Side-chain changes in a minibinder designed against a PqqD family protein

The target is a PqqD family protein from Archangiaceae.

Target sequence: MSFRAESIPRRREGSDGQRFGADFVVMEPEGRMLRGLNDTAARIWELSDGKRTARDIAGVVALEYGVDVERVLGDSLRLLEQLAGHGLLDAVEVLR

Starting sequence of the 91-residue minibinder: MSEDIEEARKFIEDFLEMIRVEKDDDADFFDDEPDPSGKVDIERLKRIKEKAKEYLEEEEEEGEIEDPELYELVKKLYKFLSKMLEKIENN

This is the structural model for those sequences.
């Protein structure tokens, strides 16, 4: 699955996440995959609510972490593709 | 601190090492996440769940919670693993 700045990522229904100290652990809907996320990845996961574009998410993260927004956007798109490949989220189809 | 607390820390670490992101340092922005195995070690997770259950029961039987933060963490782990294993059995 390919993500672009205009894509609207959404955590898949039935996925779940839980923080354990410095670690954040996510589980895909069928329980077949667990994945550990660092702080910034966890933040992107949390912001992937089906109501924000990847660009909006990158803007939020860039502001929170004091990092260049174009750098964050590029890295966010790669992360989102990985999470989608593991069944943890998808993109909302935009109808015009 | 008691042996029970040290045992609890060990099985929590065992769980986290199984899934640990090698770079969990906030100073590094967007390191690639380690590629988790495509398979969950179900038997290992079951053993961790049972250890968590034993810890919670022992703390409740003693009528005093020595480390409330650790107790809550173990309770979260138990609930998370229970949910996961239930999903696997239903699929």
């Amino acid at each position: 699955m390919s993500f672009r700045a205009e894509s609207i990522p959404r955590r898949r229904e039935g996925s779940d996440g839980q923080r354990f100290g410095a670690d954040f652990v996510v589980m895909e809907p069928e329980g077949r995959m667990l994945r550990g996320l660092n702080d910034t990845a966890a933040r992107i996961w949390e912001l992937s609510d089906g109501k924000r574009t990847a660009r909006d998410i990158a803007g939020v993260v860039a502001l929170e972490y004091g990092v260049d927004v174009e750098r964050v956007l590029g890295d966010s798109l790669r992360l989102l593709e990985q999470l989608a490949g593991h069944g943890l989220l998808d993109a909302v189809e935009v109808l015009r | 601190m008691s042996e029970d607390i040290e045992e609890a820390r060990k099985f929590i670490e065992d769980f986290l090492e199984m899934i640990r992101v090698e770079k969990d340092d906030d100073a590094d922005f967007f390191d690639d996440e380690p590629d988790p195995s495509g398979k969950v070690d179900i038997e290992r997770l079951k053993r961790i769940k049972e250890k968590a259950k034993e810890y919670l029961e022992e703390e409740e039987e003693e009528g005093e919670i020595e480390d409330p933060e650790l107790y809550e963490l173990v309770k979260k782990l138990y609930k998370f693993l229970s949910k996961m294993l239930e999903k696997i059995e239903n699929n």

All structures and effects on binding described here are computer predictions, not experimental measurements.

The first variant, p.Leu77Gln, ranks far worse than the starting design, which remains the incumbent. Leu77, in the binder's fourth helix, rests against Phe20 on a target strand, whereas the glutamine variant cannot be placed reliably on the target. A polar amide is probably a poor substitute for leucine against this aromatic ring.

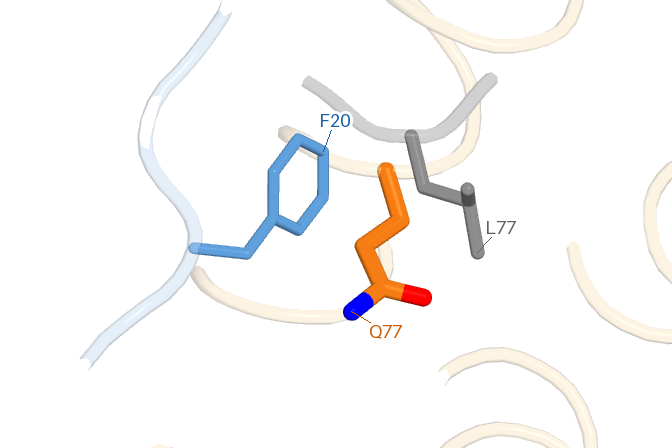
The site of p.Leu77Gln beside target Phe20, with the old side chain in gray, the new one in orange and the target in blue. Throughout, dashed lines are the polar contacts of just the one model drawn; some don't hold up in repeat predictions, and the text doesn't count them.

Combining p.Phe30Tyr with p.Phe80Glu is predicted to diminish binding sharply. Binder Phe30 lies in a loop against target Asp75 and Ser76, while Phe80, in the fourth helix, covers target Gln18, Phe20, Val25, Met27 and Leu34. The variant has no dependable binding geometry. Burying a carboxylate in that largely nonpolar patch is the likelier cause, although the changes are not separated.

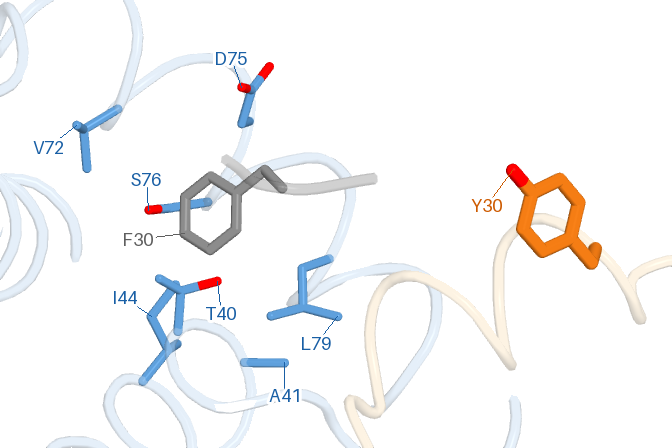
The p.Phe30Tyr change overlaid on the earlier pose, near target Val72, Asp75, Ser76 and Leu79.

The variant carrying p.Arg20Lys, p.Leu77Phe and p.Lys87Arg ranks worse. In the incumbent, Arg20 of the first helix forms a salt bridge with target Asp23. Lys87 of the fourth helix touches target Met27, Glu30 and Gly31 and hydrogen-bonds to the backbone of Pro29. Charge and hydrophobicity are conserved, so side-chain shape may matter, but the placement is too uncertain to show where.

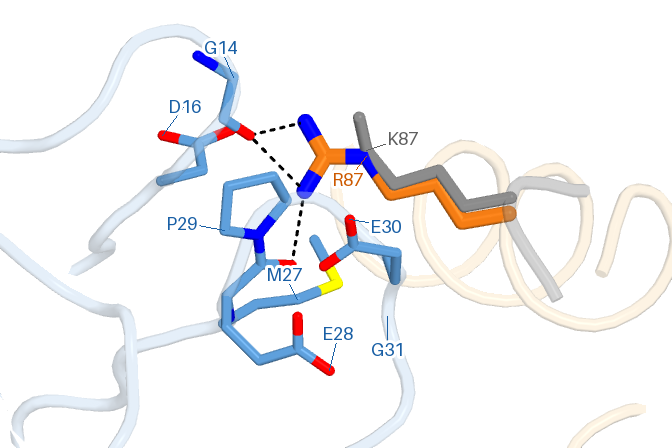
The p.Lys87Arg change near target Asp16 and the stretch from Met27 to Gly31.

Together, p.Arg20Ala, p.Phe30Tyr and p.Leu77Tyr come out behind in the prediction, again without a trustworthy docked structure. Alanine cannot keep the salt bridge to target Asp23, and tyrosine brings extra bulk and a hydroxyl to the site facing target Phe20. Either could contribute, as could the hydroxyl added at binder position 30.

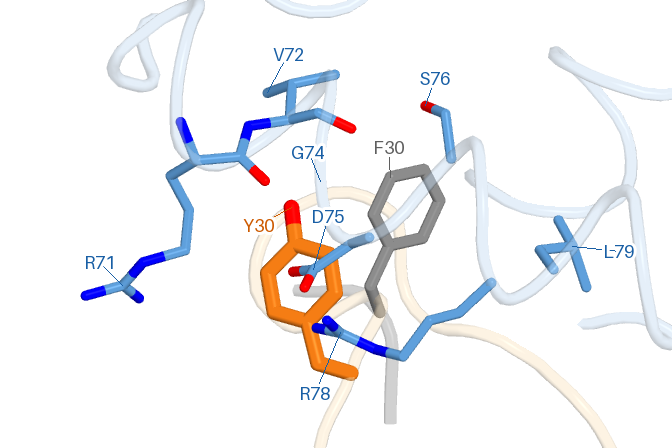
The p.Phe30Tyr change superposed on the earlier pose, beside target Val72, Asp75, Ser76 and Leu79.

The pair p.Phe29Leu and p.Phe30Val is predicted to be tolerated, ranking about level with the incumbent, and is not retained. Phe29, in the binder's second helix, had touched target Thr40, Tyr65, Val67 and Val72; the leucine instead meets target Gln82 and Leu83. Binder position 30 moves from target Asp75 and Ser76 to His86, while binder Met84 and Ile88 lose target Gly31. Such relocation at no net cost suggests that this segment has no strongly preferred resting place.

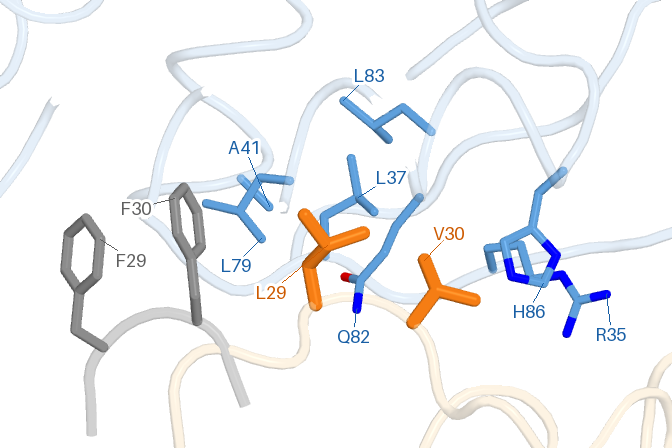
The p.Phe29Leu and p.Phe30Val changes near target Gln82, Leu83 and His86, with the old binder laid onto the new pose.

With p.Phe15Trp alone, the design is predicted to bind worse. Phe15 projects from the binder's first helix onto target Phe20, Val25 and Leu34, and the tryptophan variant finds no well-defined position. Both residues are aromatic, so the larger indole may simply fit this patch poorly.

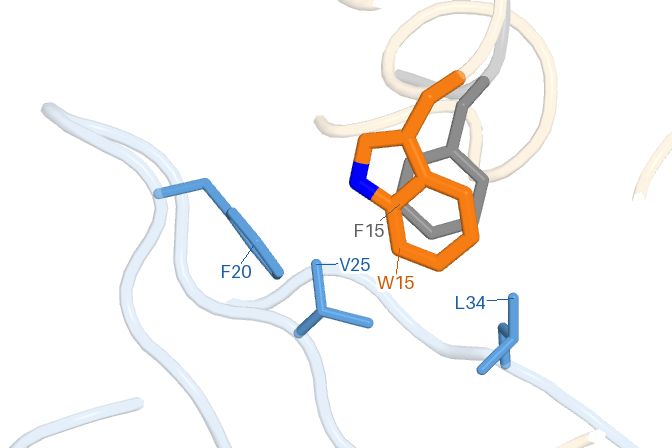
The p.Phe15Trp change among target Phe20, Val25 and Leu34.

Introducing p.Leu73Val and p.Lys83Arg, both in the fourth helix, leaves the ranking essentially unchanged, and the incumbent stays. Valine only grazes target Phe20, against which leucine had packed, while arginine preserves the lysine's salt bridge to target Asp16. Elsewhere, binder Lys87 gains packing with target Pro29, and binder Phe29 and Phe80 lose some of theirs. Close packing at position 73 appears dispensable, and either cation seems to serve at 83.

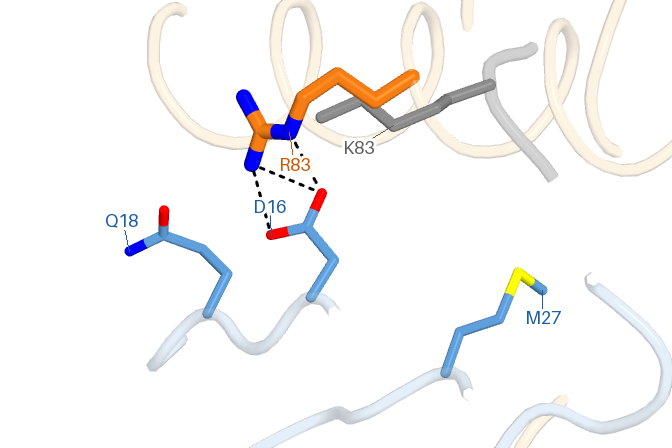
The p.Lys83Arg change with target Asp16, Gln18 and Met27.

A variant with p.Lys23Ala, p.Phe80Val and p.Lys83Gln ranks much worse and yields no reliable complex. Binder Lys23, in a loop, had only brushed target Asn38. The other changes look more costly: valine is too small to span the patch beneath Phe80, and neutral glutamine cannot form a salt bridge with target Asp16. Their separate shares are unknown.

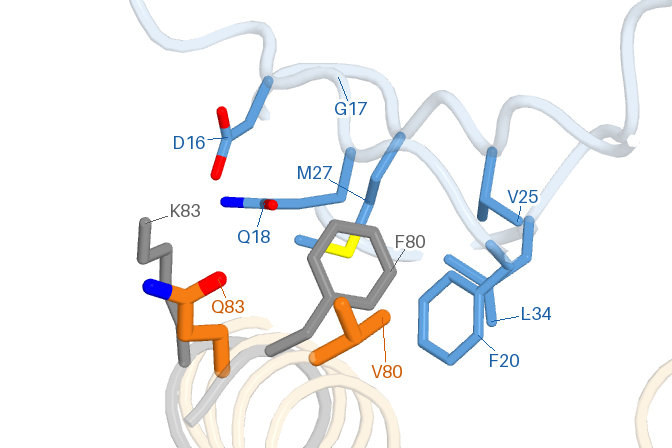
The p.Phe80Val and p.Lys83Gln changes facing target Asp16, Gln18, Phe20, Val25, Met27 and Leu34.

The single change p.Phe29Tyr is predicted to be neutral and is not carried forward. The tyrosine leaves the phenylalanine's site at target Thr40, Tyr65, Val67 and Val72 and lies against target Arg71. As with the leucine variant, the original contacts seem replaceable.

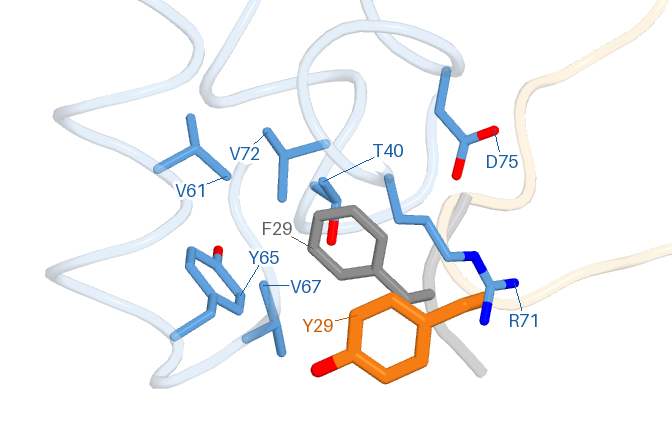
The p.Phe29Tyr change near target Thr40, Tyr65, Val67, Arg71 and Val72.

Pairing p.Leu16Trp with p.Asp26Ser is predicted to diminish binding, and the variant's position on the target is uncertain. Leu16 of the first helix had packed against target Phe20 and Asp23, whereas Asp26 of the second helix had no persistent partner. Crowding by tryptophan is the more plausible explanation, though an effect of serine on the binder's fold is not excluded.

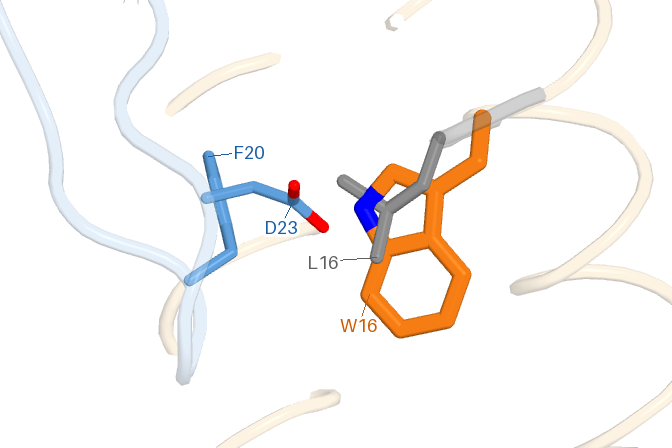
The p.Leu16Trp change beside target Phe20 and Asp23.

The changes p.Lys23Gln, p.Asp31Phe and p.Phe80Gln together come out far behind in the prediction, with no credible docking. Binder loop residues Lys23 and Asp31 had made only glancing contact with target Asn38, while Phe80 had covered a broad surface. Variants with glutamate, valine and glutamine at position 80 all rank far worse, which implicates the lost ring, although each carries other changes.

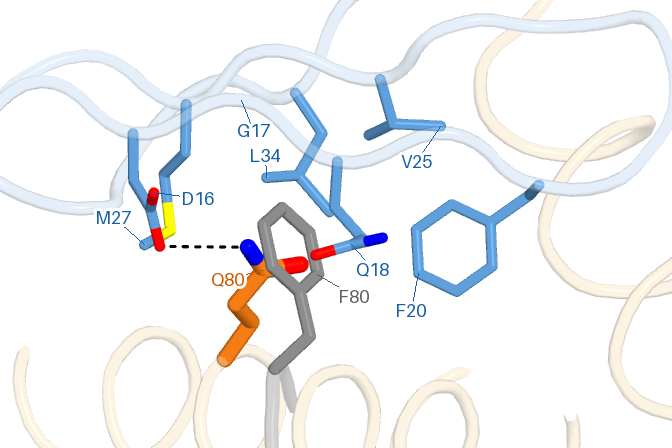
The p.Phe80Gln change opposite target Gln18, Phe20, Val25, Met27 and Leu34.

The charge reversal p.Asp26Lys ranks about the same as the incumbent, which is kept. Neither side chain at this second-helix position holds a lasting contact with the target, which probably explains why its charge matters little.

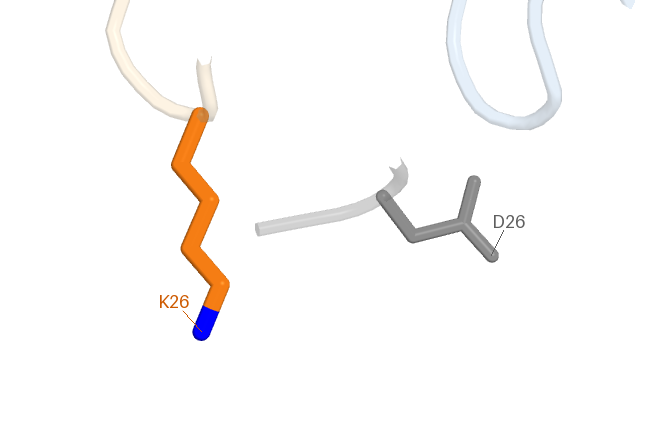
The p.Asp26Lys change, with the old binder laid onto the new pose and no target residue near enough to draw.

The variant p.Ile19Ala is predicted to bind better and becomes the incumbent. Alanine, in the first helix, keeps the isoleucine's contacts with target Val25 and Leu34, and its backbone now hydrogen-bonds to that of target Gly36. The smaller side chain may let the helix approach the target strand more closely. The improvement comes despite binder Lys87 losing its packing with target Glu30 and Gly31.

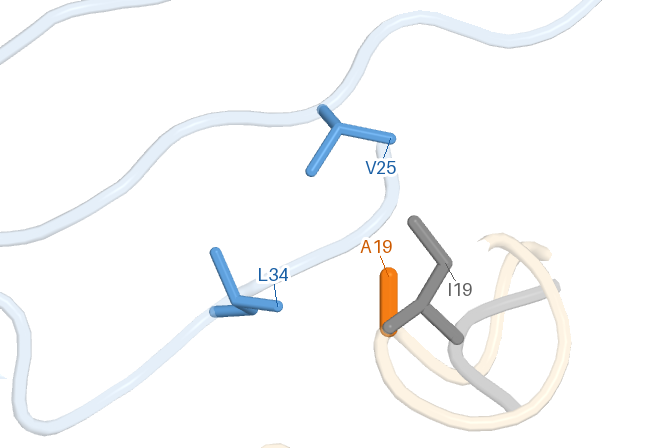
The p.Ile19Ala change next to target Val25 and Leu34.

On this background, p.Phe15Arg, p.Val21Ala and p.Asp32Asn are predicted to be severely damaging, leaving no dependable arrangement of the complex. Of the binder loop residues, Val21 had only skimmed target Gly36, and Asp32 target Arg78 and Gln82. Suspicion therefore falls on arginine, which brings a charge to the hydrophobic site on target Phe20, Val25 and Leu34, though it is not tested alone.

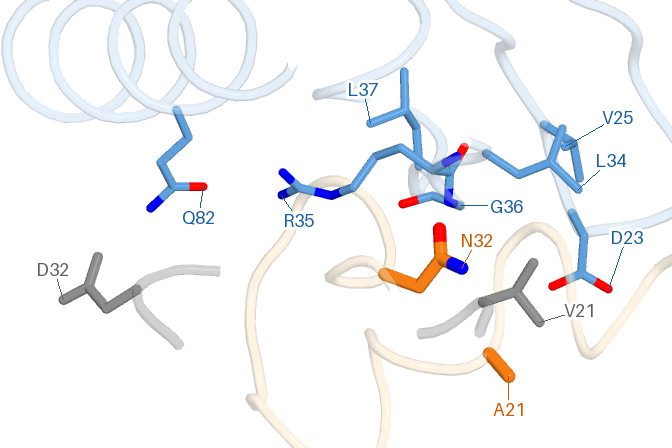
The p.Asp32Asn and p.Val21Ala changes laid onto the earlier pose, near target Arg35, Gly36, Leu37 and Gln82.

The loop changes p.Asp35Ile, p.Pro36Thr and p.Lys39Pro are predicted to boost binding, and all three pass into the new incumbent. Where aspartate had scarcely reached target His86, isoleucine packs against target Leu37, Gln82, Leu83 and His86. Proline at binder position 36 had no stable contact, but threonine hydrogen-bonds to the backbone of target Gly36, including through its own backbone. Pro39, like the lysine, only brushes target Arg32 and Met33.

Nearby, binder Pro34 gains a backbone hydrogen bond with target Asn38, Ser37 bonds to target Arg35, and Met18 meets target Leu34. Binder Phe29 loses target Thr40, and Phe80 loses target Met27. The loop appears to settle along the target strand with isoleucine as a hydrophobic anchor, but the gain cannot be assigned to one change.

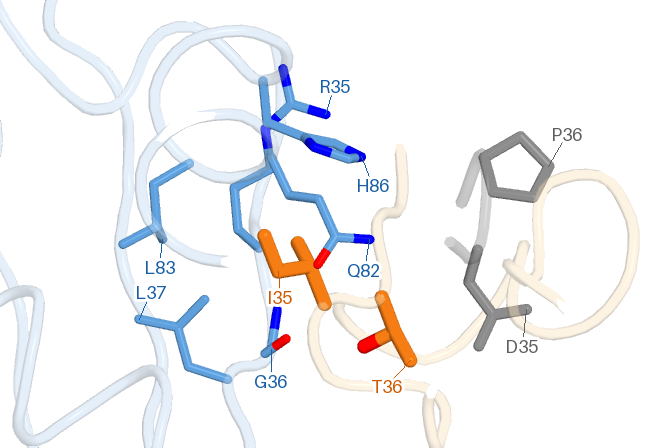
The p.Asp35Ile and p.Pro36Thr changes near target Gly36, Leu37, Gln82, Leu83 and His86, with the old binder laid onto the new pose.

Applied to that incumbent, p.Ile35Trp and p.Thr36Phe rank far worse. Tryptophan touches target Arg35, Leu37 and His86 but lacks the isoleucine's contacts with Gln82 and Leu83. Phenylalanine loses the threonine's hydrogen bonds and only skims target Leu34, Arg35 and Gly36. Binder Lys87 also loses a salt bridge to target Asp16, while Phe29 and Phe80 regain their lost contacts. The bulky rings probably keep the loop from seating against the strand.

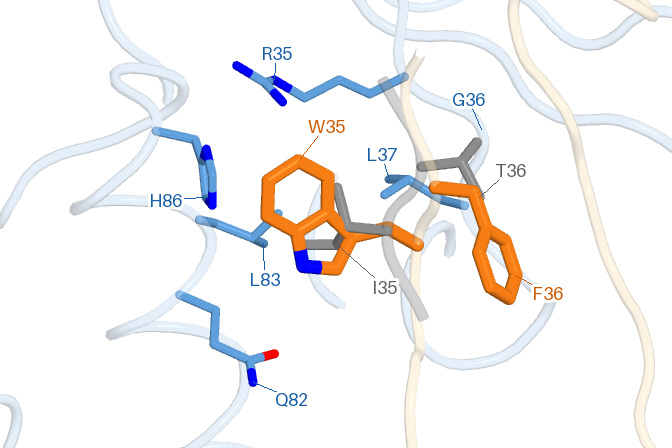
The p.Ile35Trp and p.Thr36Phe changes with target Arg35, Gly36, Leu37, Gln82, Leu83 and His86.

The combination of p.Ser37Gly and p.Leu73Ile comes out ahead in the prediction and replaces the incumbent. Glycine gives up the serine's packing on target Arg35 but hydrogen-bonds to it through the backbone. Ile73 makes only slight contact with target Phe20, where leucine had packed. Binder Ile35 gains target Arg35 and the bond between binder Ala19 and target Gly36 reappears, while binder Met18 loses target Leu34 and Phe80 loses target Phe20. Glycine's flexibility may help the loop fit, but the two changes are not isolated.

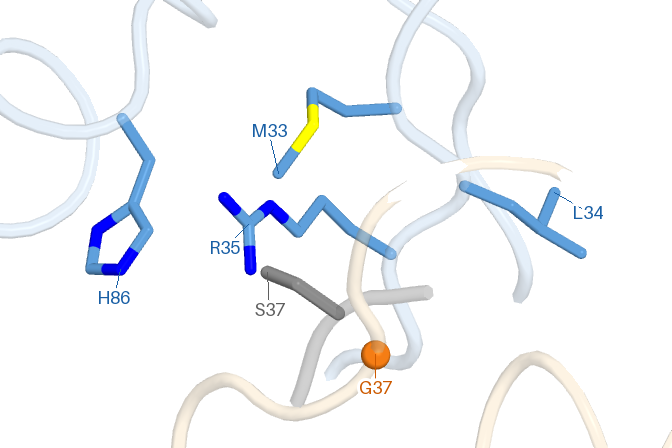
The p.Ser37Gly change near target Met33, Leu34, Arg35 and His86.

This variant is the best overall, ranking far better than the start, with a confidently predicted interface. It carries p.Ile19Ala, p.Asp35Ile, p.Pro36Thr, p.Ser37Gly, p.Lys39Pro and p.Leu73Ile.

Final sequence: MSEDIEEARKFIEDFLEMARVEKDDDADFFDDEPITGGPVDIERLKRIKEKAKEYLEEEEEEGEIEDPELYEIVKKLYKFLSKMLEKIENN

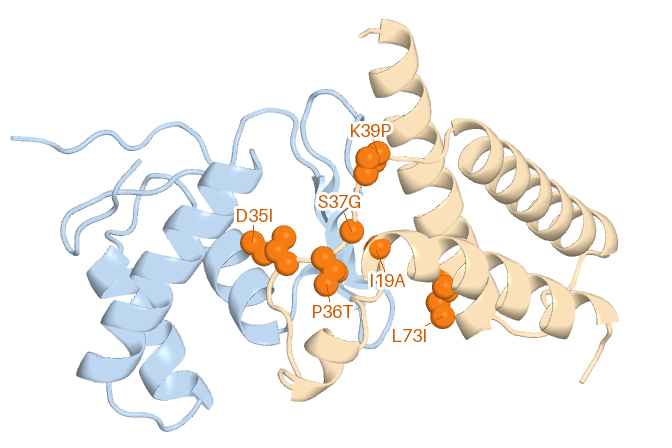
The whole final complex, with the target in pale blue, the binder in pale orange and side chains that differ from the start as orange spheres.

The predictions favor a binder whose first and fourth helices cover the nonpolar surface formed by target Phe20, Val25, Met27 and Leu34. The preferred binder residues are phenylalanine at 15 and 80, leucine at 16 and 77, and a small alanine at 19, with Met84 extending the cover. Around this patch, the best design pairs Arg20 with target Asp23, and Lys83 and Lys87 with target Asp16, although these charges are never tested singly.

They also favor a binder loop, from Pro34 to Val40, that runs along target residues Arg32 to Asn38 and makes backbone hydrogen bonds with them. Its best combination has isoleucine at 35, reaching target Leu37, Leu83 and His86, followed by threonine at 36, glycine at 37 and proline at 39. Binder positions 26, 29, 30 and 73 appear more permissive. The predictions weigh against glutamine at 77 and tryptophan at 15 and, on the evidence of combined changes, against a charge at 15, loss of the ring at 80, and large aromatic side chains at 16, 35, 36 or 77.